# Tuning a minibinder against a universal stress protein

The starting design is a 65-residue minibinder, modelled with a helix and a strand lying against its target, a universal stress protein from Burkholderiales.

Target sequence: MYKKILVATDGTKLSRMAVEAASQLAVNFDAVLTIVRVVPPYQKTFFDGSSTLSIKEMTAIEKEWEDQARASLDQLRKTTVAQHISVNAVVTKSSNISEALLKVAKKSKADLIVMASHGRGGVKRVLLGSETLQVLTHSEIPVLVIR

Starting design: MDELFEIIQELLKIAPGPFIMIIDEDDMVLQSKDPELIEKVEKKWERLRKKYKKKKKKKKKKKKR

Computed backbone of the complex, before any changes:
């Protein structure tokens, strides 16, 4: 059925709920789970109001963000592996989160994408984030959004 | 939450192919180009939703007594 499940996380409690759901699905379908965290690059708009940073300094900040994301995913992966499923952890840098998620989904040959989204009421009145909307618009595989 | 995950698992077992499903404890919205898939999944959702609502009401009655 579903054998390669990809789930997006940004480290928040809401995205952790999506990881838990995807983990339970992976157990029940005997699937491989890929957990993806997309880390943004340092954006130039930070210069307009606060400080001037060199390219070296911006790169160091991005590396620190990537290292922290990797550590967080490694911890999450250890918890998920205890559920007796194969788990891959992917950290990727991109300013376009939806594009990055879809690229990882193609690369891993995922057959399901799981995401979490905040709702303001019922599902019919869900206000989705721009990343979720972009994934839903461009995905060629099933997408499950849990709120 | 555990009840929602059980419902999701059952819906996914019958919903192969491309779709967009947005779901919580109260509602499910499904988009697909396959109308047979939509009908099948929505029927299953309504049946499962009623089943778990009934189960939840029984638990509340016991706690209040």
């Amino acid at each position: 059925m579903y054998k390669k499940i990809l789930v997006a996380t940004d480290g928040t409690k809401l995205s952790r709920m999506a990881v838990e759901a995807a983990s339970q699905l992976a157990v029940n379908f005997d699937a491989v789970l890929t957990i993806v965290r997309v880390v943004p690059p340092y954006q130039k708009t930070f210069f307009d109001g606060s400080s001037t940073l060199s390219i070296k300094e911006m790169t160091a900040i991005e590396k620190e963000w990537e290292d922290q994301a990797r550590a967080s995913l490694d911890q999450l992966r250890k918890t998920t592996v205890a559920q007796h499923i194969s788990v891959n952890a992917v950290v990727t840098k991109s300013s376009n989160i939806s594009e990055a998620l879809l690229k990882v989904a193609k690369k891993s040959k995922a057959d399901l994408i799981v995401m979490a989204s905040h709702g303001r009421g019922g599902v019919k009145r869900v206000l989705l984030g721009s990343e979720t909307l972009q994934v839903l618009t461009h995905s060629e595989i099933p997408v499950l959004v849990i709120r | 939450m555990d009840e929602l995950f059980e419902i999701i698992q059952e819906l996914l077992k019958i919903a192969p192919g491309p779709f967009i499903m947005i779901i919580d404890e109260d509602d499910m919205v499904l988009q697909s180009k396959d109308p047979e898939l939509i009908e099948k999944v929505e029927k299953k959702w309504e049946r499962l939703r009623k089943k778990y609502k009934k189960k939840k009401k029984k638990k509340k009655k016991k706690k209040k007594r």

The binder's first helix sets Phe5, Ile8, Gln9, Leu12 and Lys13 against a surface that includes the target's Ala21, Leu25, Asn28 and Phe29. Its first strand runs alongside a target strand, with Phe19, Met21 and Ile23 making backbone hydrogen bonds to the target's Val143, Val145 and Arg147.

Every structure and outcome here is inferred from a computer model, not measured. Each round alters the working design, the best so far, and is compared with it.

## Round 1: aspartate 2 to serine

Under aspartate 2 to serine, predicted affinity holds about steady. Neither side chain has a lasting hold on the target from this spot in the first helix. The binder's Phe5 picks up a contact with the target's Glu20, to no evident benefit, and the working design stays as it is.

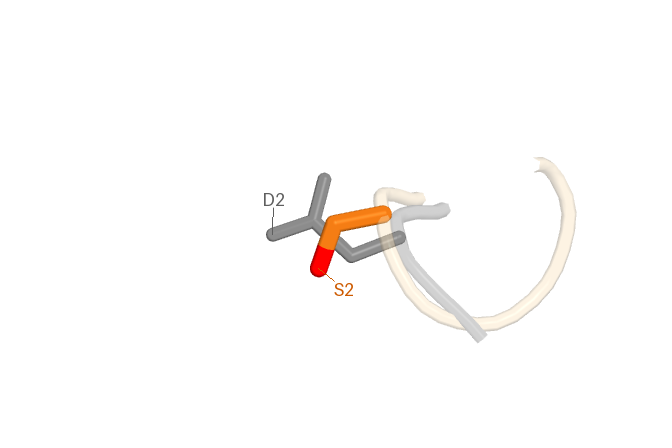
Aspartate 2 to serine, with the old side chain gray and the new one orange; target residues, blue in these close-ups, are too distant to appear here. The close-ups each come from a single predicted structure, whose polar contacts are dashed; the description keeps to bonds found in a majority of the models.

## Round 2: phenylalanine 19 to alanine

In the computational screen, phenylalanine 19 to alanine is predicted to weaken binding. The ring on this strand residue rests against the target's Tyr2 and Pro142, while its backbone bonds to Val143. With alanine, the model cannot place the binder reliably. Lost packing may contribute, though that does not establish that a ring is required. Phe19 stays.

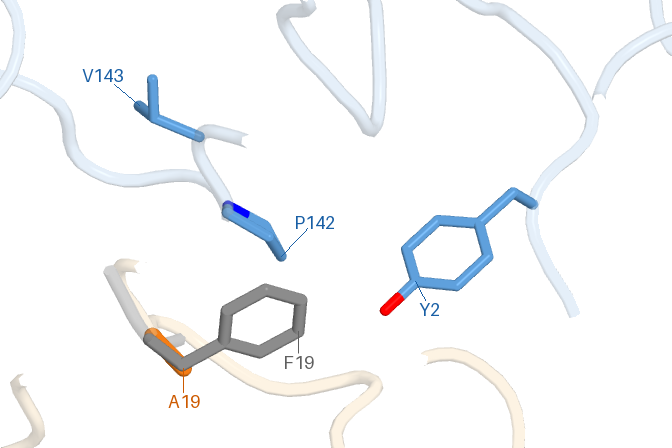
Phenylalanine 19 to alanine, beside the target's Tyr2, Pro142 and Val143.

## Round 3: isoleucine 8 to valine, phenylalanine 19 to tyrosine, aspartate 24 to proline

Predicted affinity for this triple variant falls sharply, and no convincing arrangement emerges. Valine shortens a side chain nestled against the target's Leu25, Leu144 and Ile146. Tyrosine adds a hydroxyl to the ring near the target's Tyr2, and proline constrains the backbone beside its Val123 and Arg147. Any of these could be responsible, and none is kept.

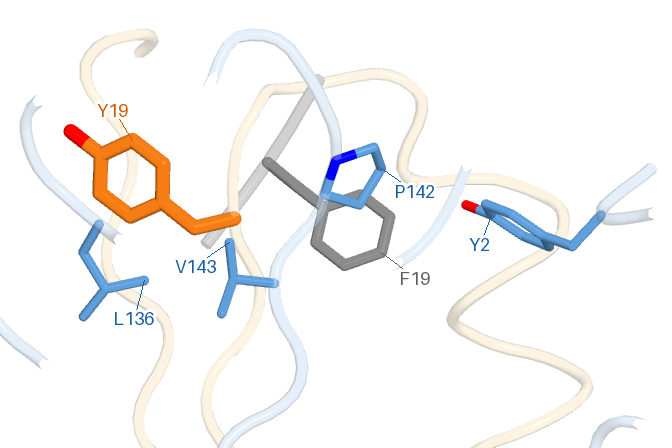
Phenylalanine 19 to tyrosine, with the target's Tyr2, Leu136, Pro142 and Val143.

## Round 4: isoleucine 8 to tyrosine

With isoleucine 8 to tyrosine, the binder is expected to bind much less tightly. Isoleucine reaches from the helix into the hydrophobic patch formed by the target's Leu25, Leu144 and Ile146. With tyrosine the binder's position becomes uncertain, probably because a large ring with a polar tip fits that patch poorly. Ile8 remains.

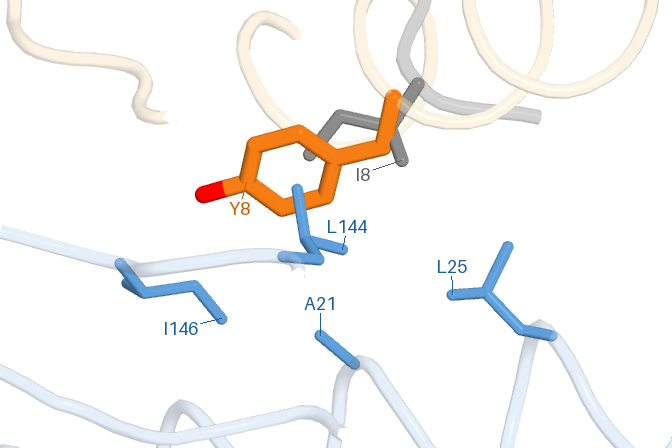
Isoleucine 8 to tyrosine, among the target's Ala21, Leu25, Leu144 and Ile146.

## Round 5: phenylalanine 5 to threonine

Under phenylalanine 5 to threonine, modelled affinity moves upward. Phenylalanine lies against the target's Ala21 and Gln24, whereas threonine touches Gln24 and Leu25. The smaller side chain may let the two helices settle together more comfortably, with a methyl group suited to leucine and a hydroxyl compatible with glutamine. Thr5 joins the working design.

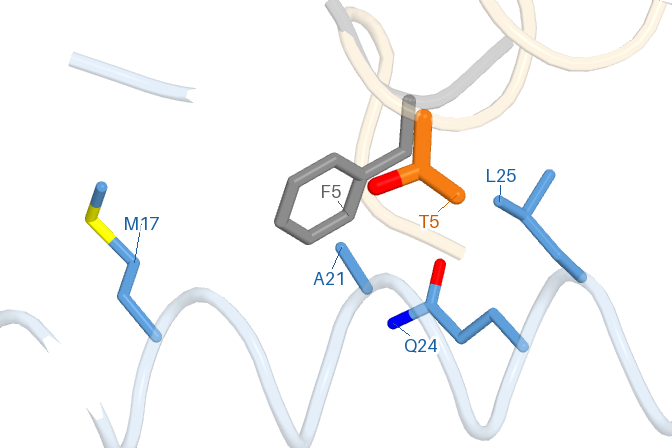
Phenylalanine 5 to threonine, facing the target's Met17, Ala21, Gln24 and Leu25.

## Round 6: methionine 28 to valine

The screen predicts that methionine 28 to valine greatly weakens binding, and the model finds no dependable placement. Methionine, on the binder's second strand, has no lasting contact with the target, so the interface does not explain this. It may support the binder's own fold. The replacement is dropped.

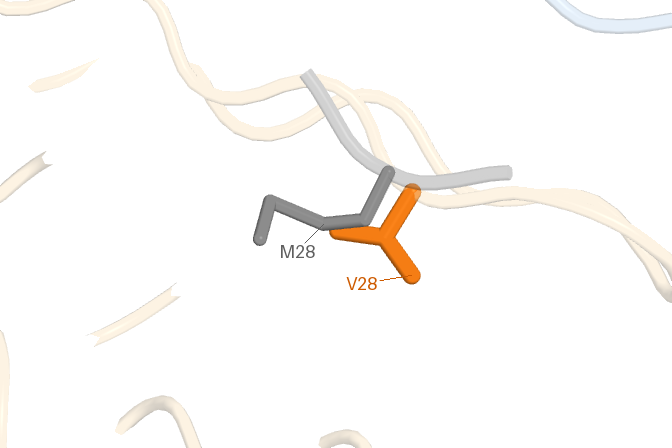
Methionine 28 to valine, with no target residue near enough to draw.

## Round 7: proline 18 to leucine

Predicted affinity for the proline 18 to leucine variant goes up. From the loop just before the first strand, proline only grazes the target's Glu140 and Pro142. Leucine sits against Ile141 and Pro142, suggesting that its longer hydrophobic side chain makes better use of this surface. Leu18 is carried forward.

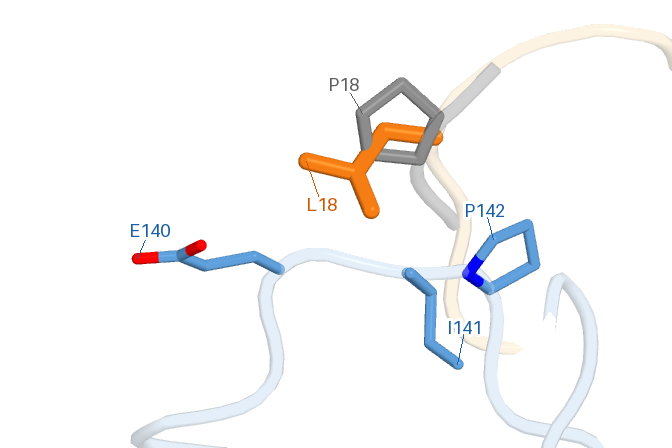
Proline 18 to leucine, near the target's Glu140, Ile141 and Pro142.

## Round 8: glutamine 9 to valine

With glutamine 9 to valine, the binder is expected to bind about as tightly. Glutamine touches and hydrogen-bonds to the target's Asn28. Valine gives up the bond but contacts both Leu25 and Asn28, while the binder's Met1 and Thr5 lose touch with the target's Met17 and Leu25, respectively. Gains and losses may cancel. The working design keeps Gln9.

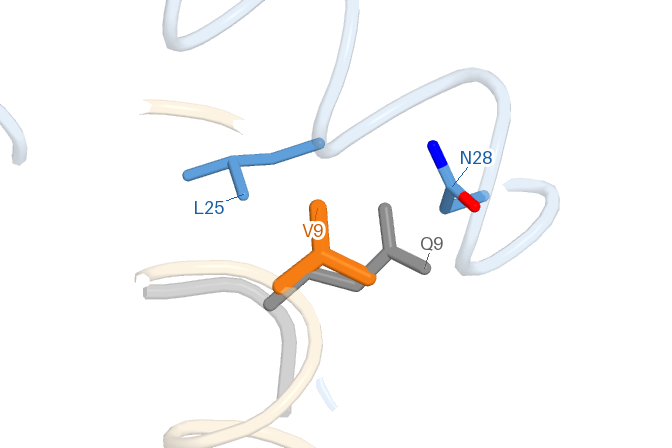
Glutamine 9 to valine, opposite the target's Leu25 and Asn28.

## Round 9: leucine 4 to alanine, isoleucine 8 to valine, glutamine 9 to glutamate

Under these three helix replacements, computed affinity drops steeply, and the binder has no clear docking position. Alanine trims a residue that only brushes the target's Ile146, valine takes carbon from the Leu25 patch, and glutamate puts a charge beside Asn28. Val8 also appeared in round 3, which makes it a suspect, but it has not been tried alone. All three are discarded.

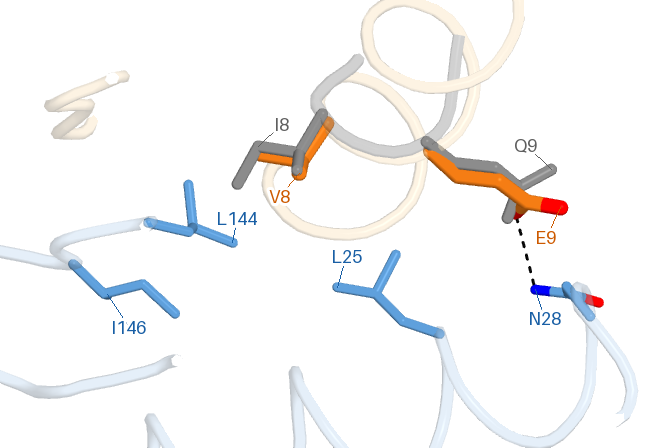
Isoleucine 8 to valine and glutamine 9 to glutamate, with the target's Leu25, Asn28, Leu144 and Ile146.

## Round 10: methionine 21 to tryptophan

In the screen, methionine 21 to tryptophan is predicted to weaken binding severely. Methionine sits in the middle of the paired strand, bonding through its backbone to the target's Val143 and Val145 and leaning on Leu144. The tryptophan variant yields no trustworthy complex, perhaps because its rigid rings cannot fit where a flexible chain does. Met21 stays.

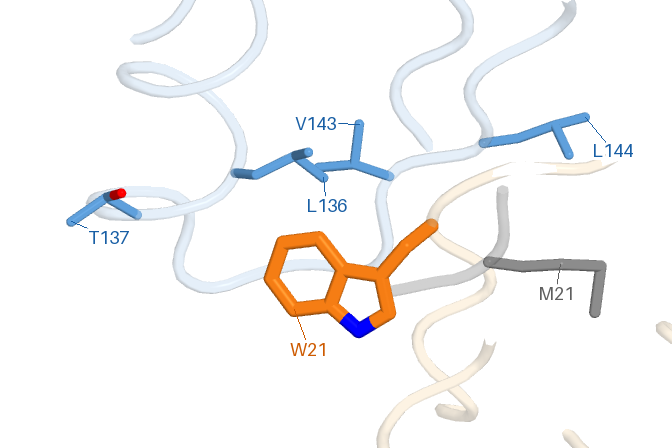
Methionine 21 to tryptophan, alongside the target's Leu136, Thr137, Val143 and Leu144.

## Round 11: isoleucine 22 to glutamine

Predicted affinity for the isoleucine 22 to glutamine variant goes down a long way. In the working design, isoleucine lies against the target's Val145 and Arg147. Glutamine keeps only Val145, and the binder's Thr5 also slips off the target's Leu25. A branched hydrophobic side chain probably suits both the strand and this surface better than a polar amide. Ile22 is retained.

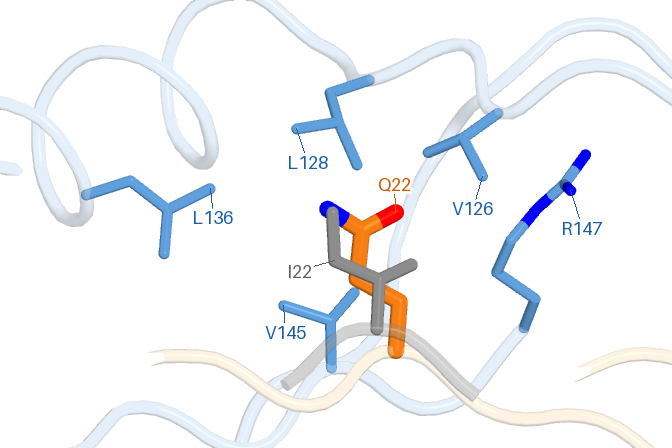
Isoleucine 22 to glutamine, with the target's Val126, Leu128, Leu136, Val145 and Arg147.

## Round 12: leucine 12 to valine

With leucine 12 to valine, the binder is expected to bind far less tightly. Leucine extends from the helix to the target's Tyr2, Leu25 and Phe29. With valine the model no longer settles on a placement, plausibly because the shorter side chain cannot span that hydrophobic cluster. Leu12 stays.

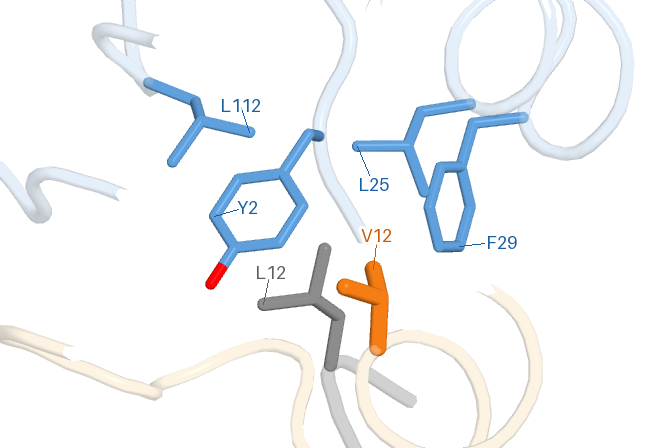
Leucine 12 to valine, amid the target's Tyr2, Leu25, Phe29 and Leu112.

## Round 13: methionine 1 to glutamate, leucine 12 to isoleucine, alanine 15 to methionine

Under this combination, predicted affinity moves downward. Isoleucine preserves leucine's contacts, but Glu1 loses methionine's hold on the target's Met17, and Met15 only skims the target's Tyr2, where alanine made a backbone hydrogen bond. The binder's Asp2 also comes close to the like-charged Glu20 of the target.

New contacts from the binder's Gln9 and Ile22 to the target's Leu25 and Leu128 apparently do not compensate. No single replacement can be blamed, and none is adopted.

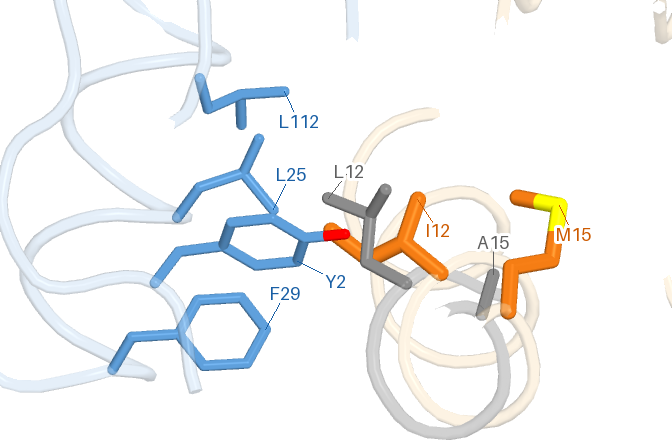
Leucine 12 to isoleucine and alanine 15 to methionine, near the target's Tyr2, Leu25, Phe29 and Leu112.

## Round 14: valine 29 to glutamate

The screen predicts that valine 29 to glutamate strengthens binding. By now valine, on the second strand, has no steady contact with the target, and glutamate makes none either, so the effect seems indirect. The binder's Asp24 gains a salt bridge to the target's Arg147, while Gln9 and Leu18 reach the target's Phe29 and Glu140, respectively. Glu29 enters the working design.

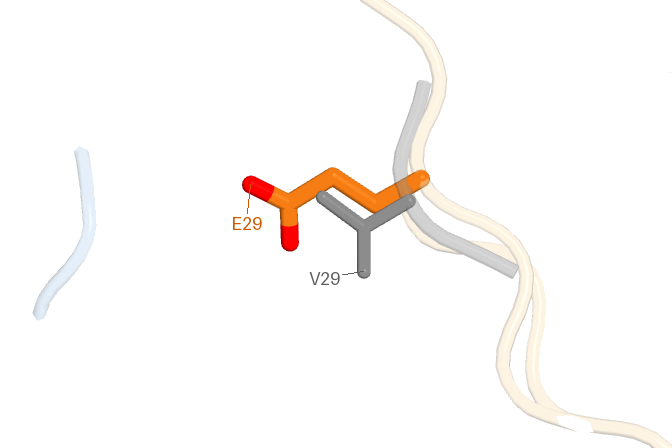
Valine 29 to glutamate, too far from the target for any of its residues to be shown.

## Round 15: aspartate 2 to serine, phenylalanine 19 to lysine, isoleucine 20 to serine

Predicted affinity for this triple variant rises. Ser2 lightly touches the target's Gln24. Lys19 gives up the ring's contacts with the target's Tyr2 and Pro142 but keeps the backbone bond to Val143, and Ser20 touches Val143 where isoleucine met Leu136. The binder's Gln9 also lets go of the target's Phe29, and Leu18 of Glu140 and Ile141.

These mostly lost contacts do not explain the gain, though they show that position 19 can do without a ring in this setting. Ser2 alone made little difference in an earlier design, and credit cannot be divided here. All three are carried forward.

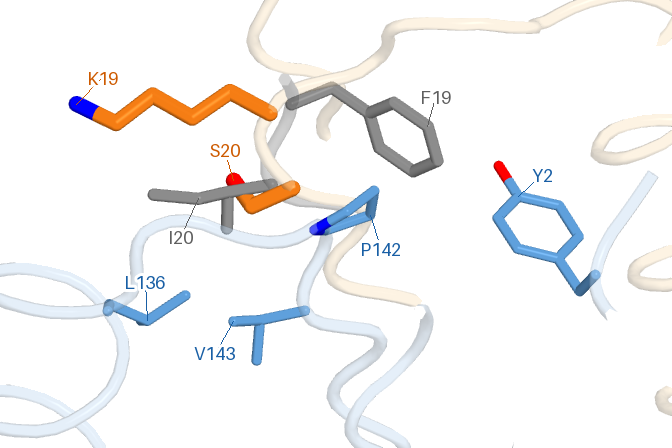
Phenylalanine 19 to lysine and isoleucine 20 to serine, with the target's Tyr2, Leu136, Pro142 and Val143.

## Round 16: glutamine 9 to serine, lysine 19 to serine, isoleucine 22 to tryptophan

With these replacements, the binder is expected to bind much less tightly. Yet Ser9 still bonds to the target's Asn28, Ser19 still pairs with Val143, and Trp22 still meets Val145 and Arg147. The contacts offer no explanation. Tryptophan's bulk is one possibility, but the two shortened side chains could also matter. The working design is unchanged.

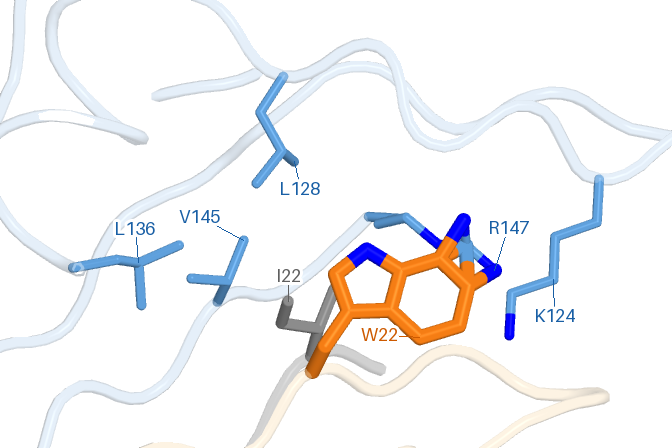
Isoleucine 22 to tryptophan, beside the target's Lys124, Leu128, Leu136, Val145 and Arg147.

## The final design

The best design overall comes from round 15 and carries Ser2, Thr5, Leu18, Lys19, Ser20 and Glu29. Its interface is modelled with confidence, and it is predicted to bind far better than the starting design.

Final design: MSELTEIIQELLKIAPGLKSMIIDEDDMELQSKDPELIEKVEKKWERLRKKYKKKKKKKKKKKKR

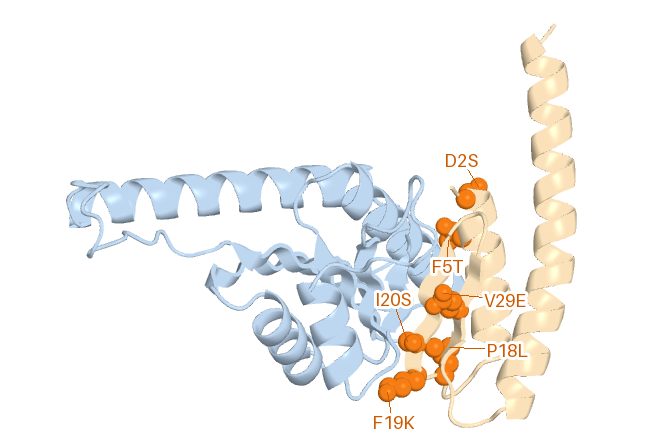
The final complex, with the target pale blue, the binder pale orange and the side chains that differ from the start as orange spheres.

## What this target wants from a binder

The predictions favor a helix with medium-sized hydrophobic side chains: Ile8 against the target's Leu25, Leu144 and Ile146, and Leu12 against its Tyr2, Leu25 and Phe29. Threonine is preferred to phenylalanine at binder position 5, while position 9 accepts glutamine or valine beside the target's Asn28.

They also favor a strand whose positions 19, 21 and 23 pair through the backbone with the target's Val143, Val145 and Arg147. Flexible Met21 and branched Ile22 supply packing, Leu18 covers the target's Pro142, and Asp24 offers a negative charge to its Arg147. Polar residues at binder positions 19 and 20 work as part of a combination, and glutamate helps at 29 without touching the target.

The replacements to avoid, on these predictions, are tyrosine at 8, valine at 12, alanine at 19, tryptophan at 21 and glutamine at 22. Valine at 28 belongs with them, even though that binder position lies outside the modelled interface.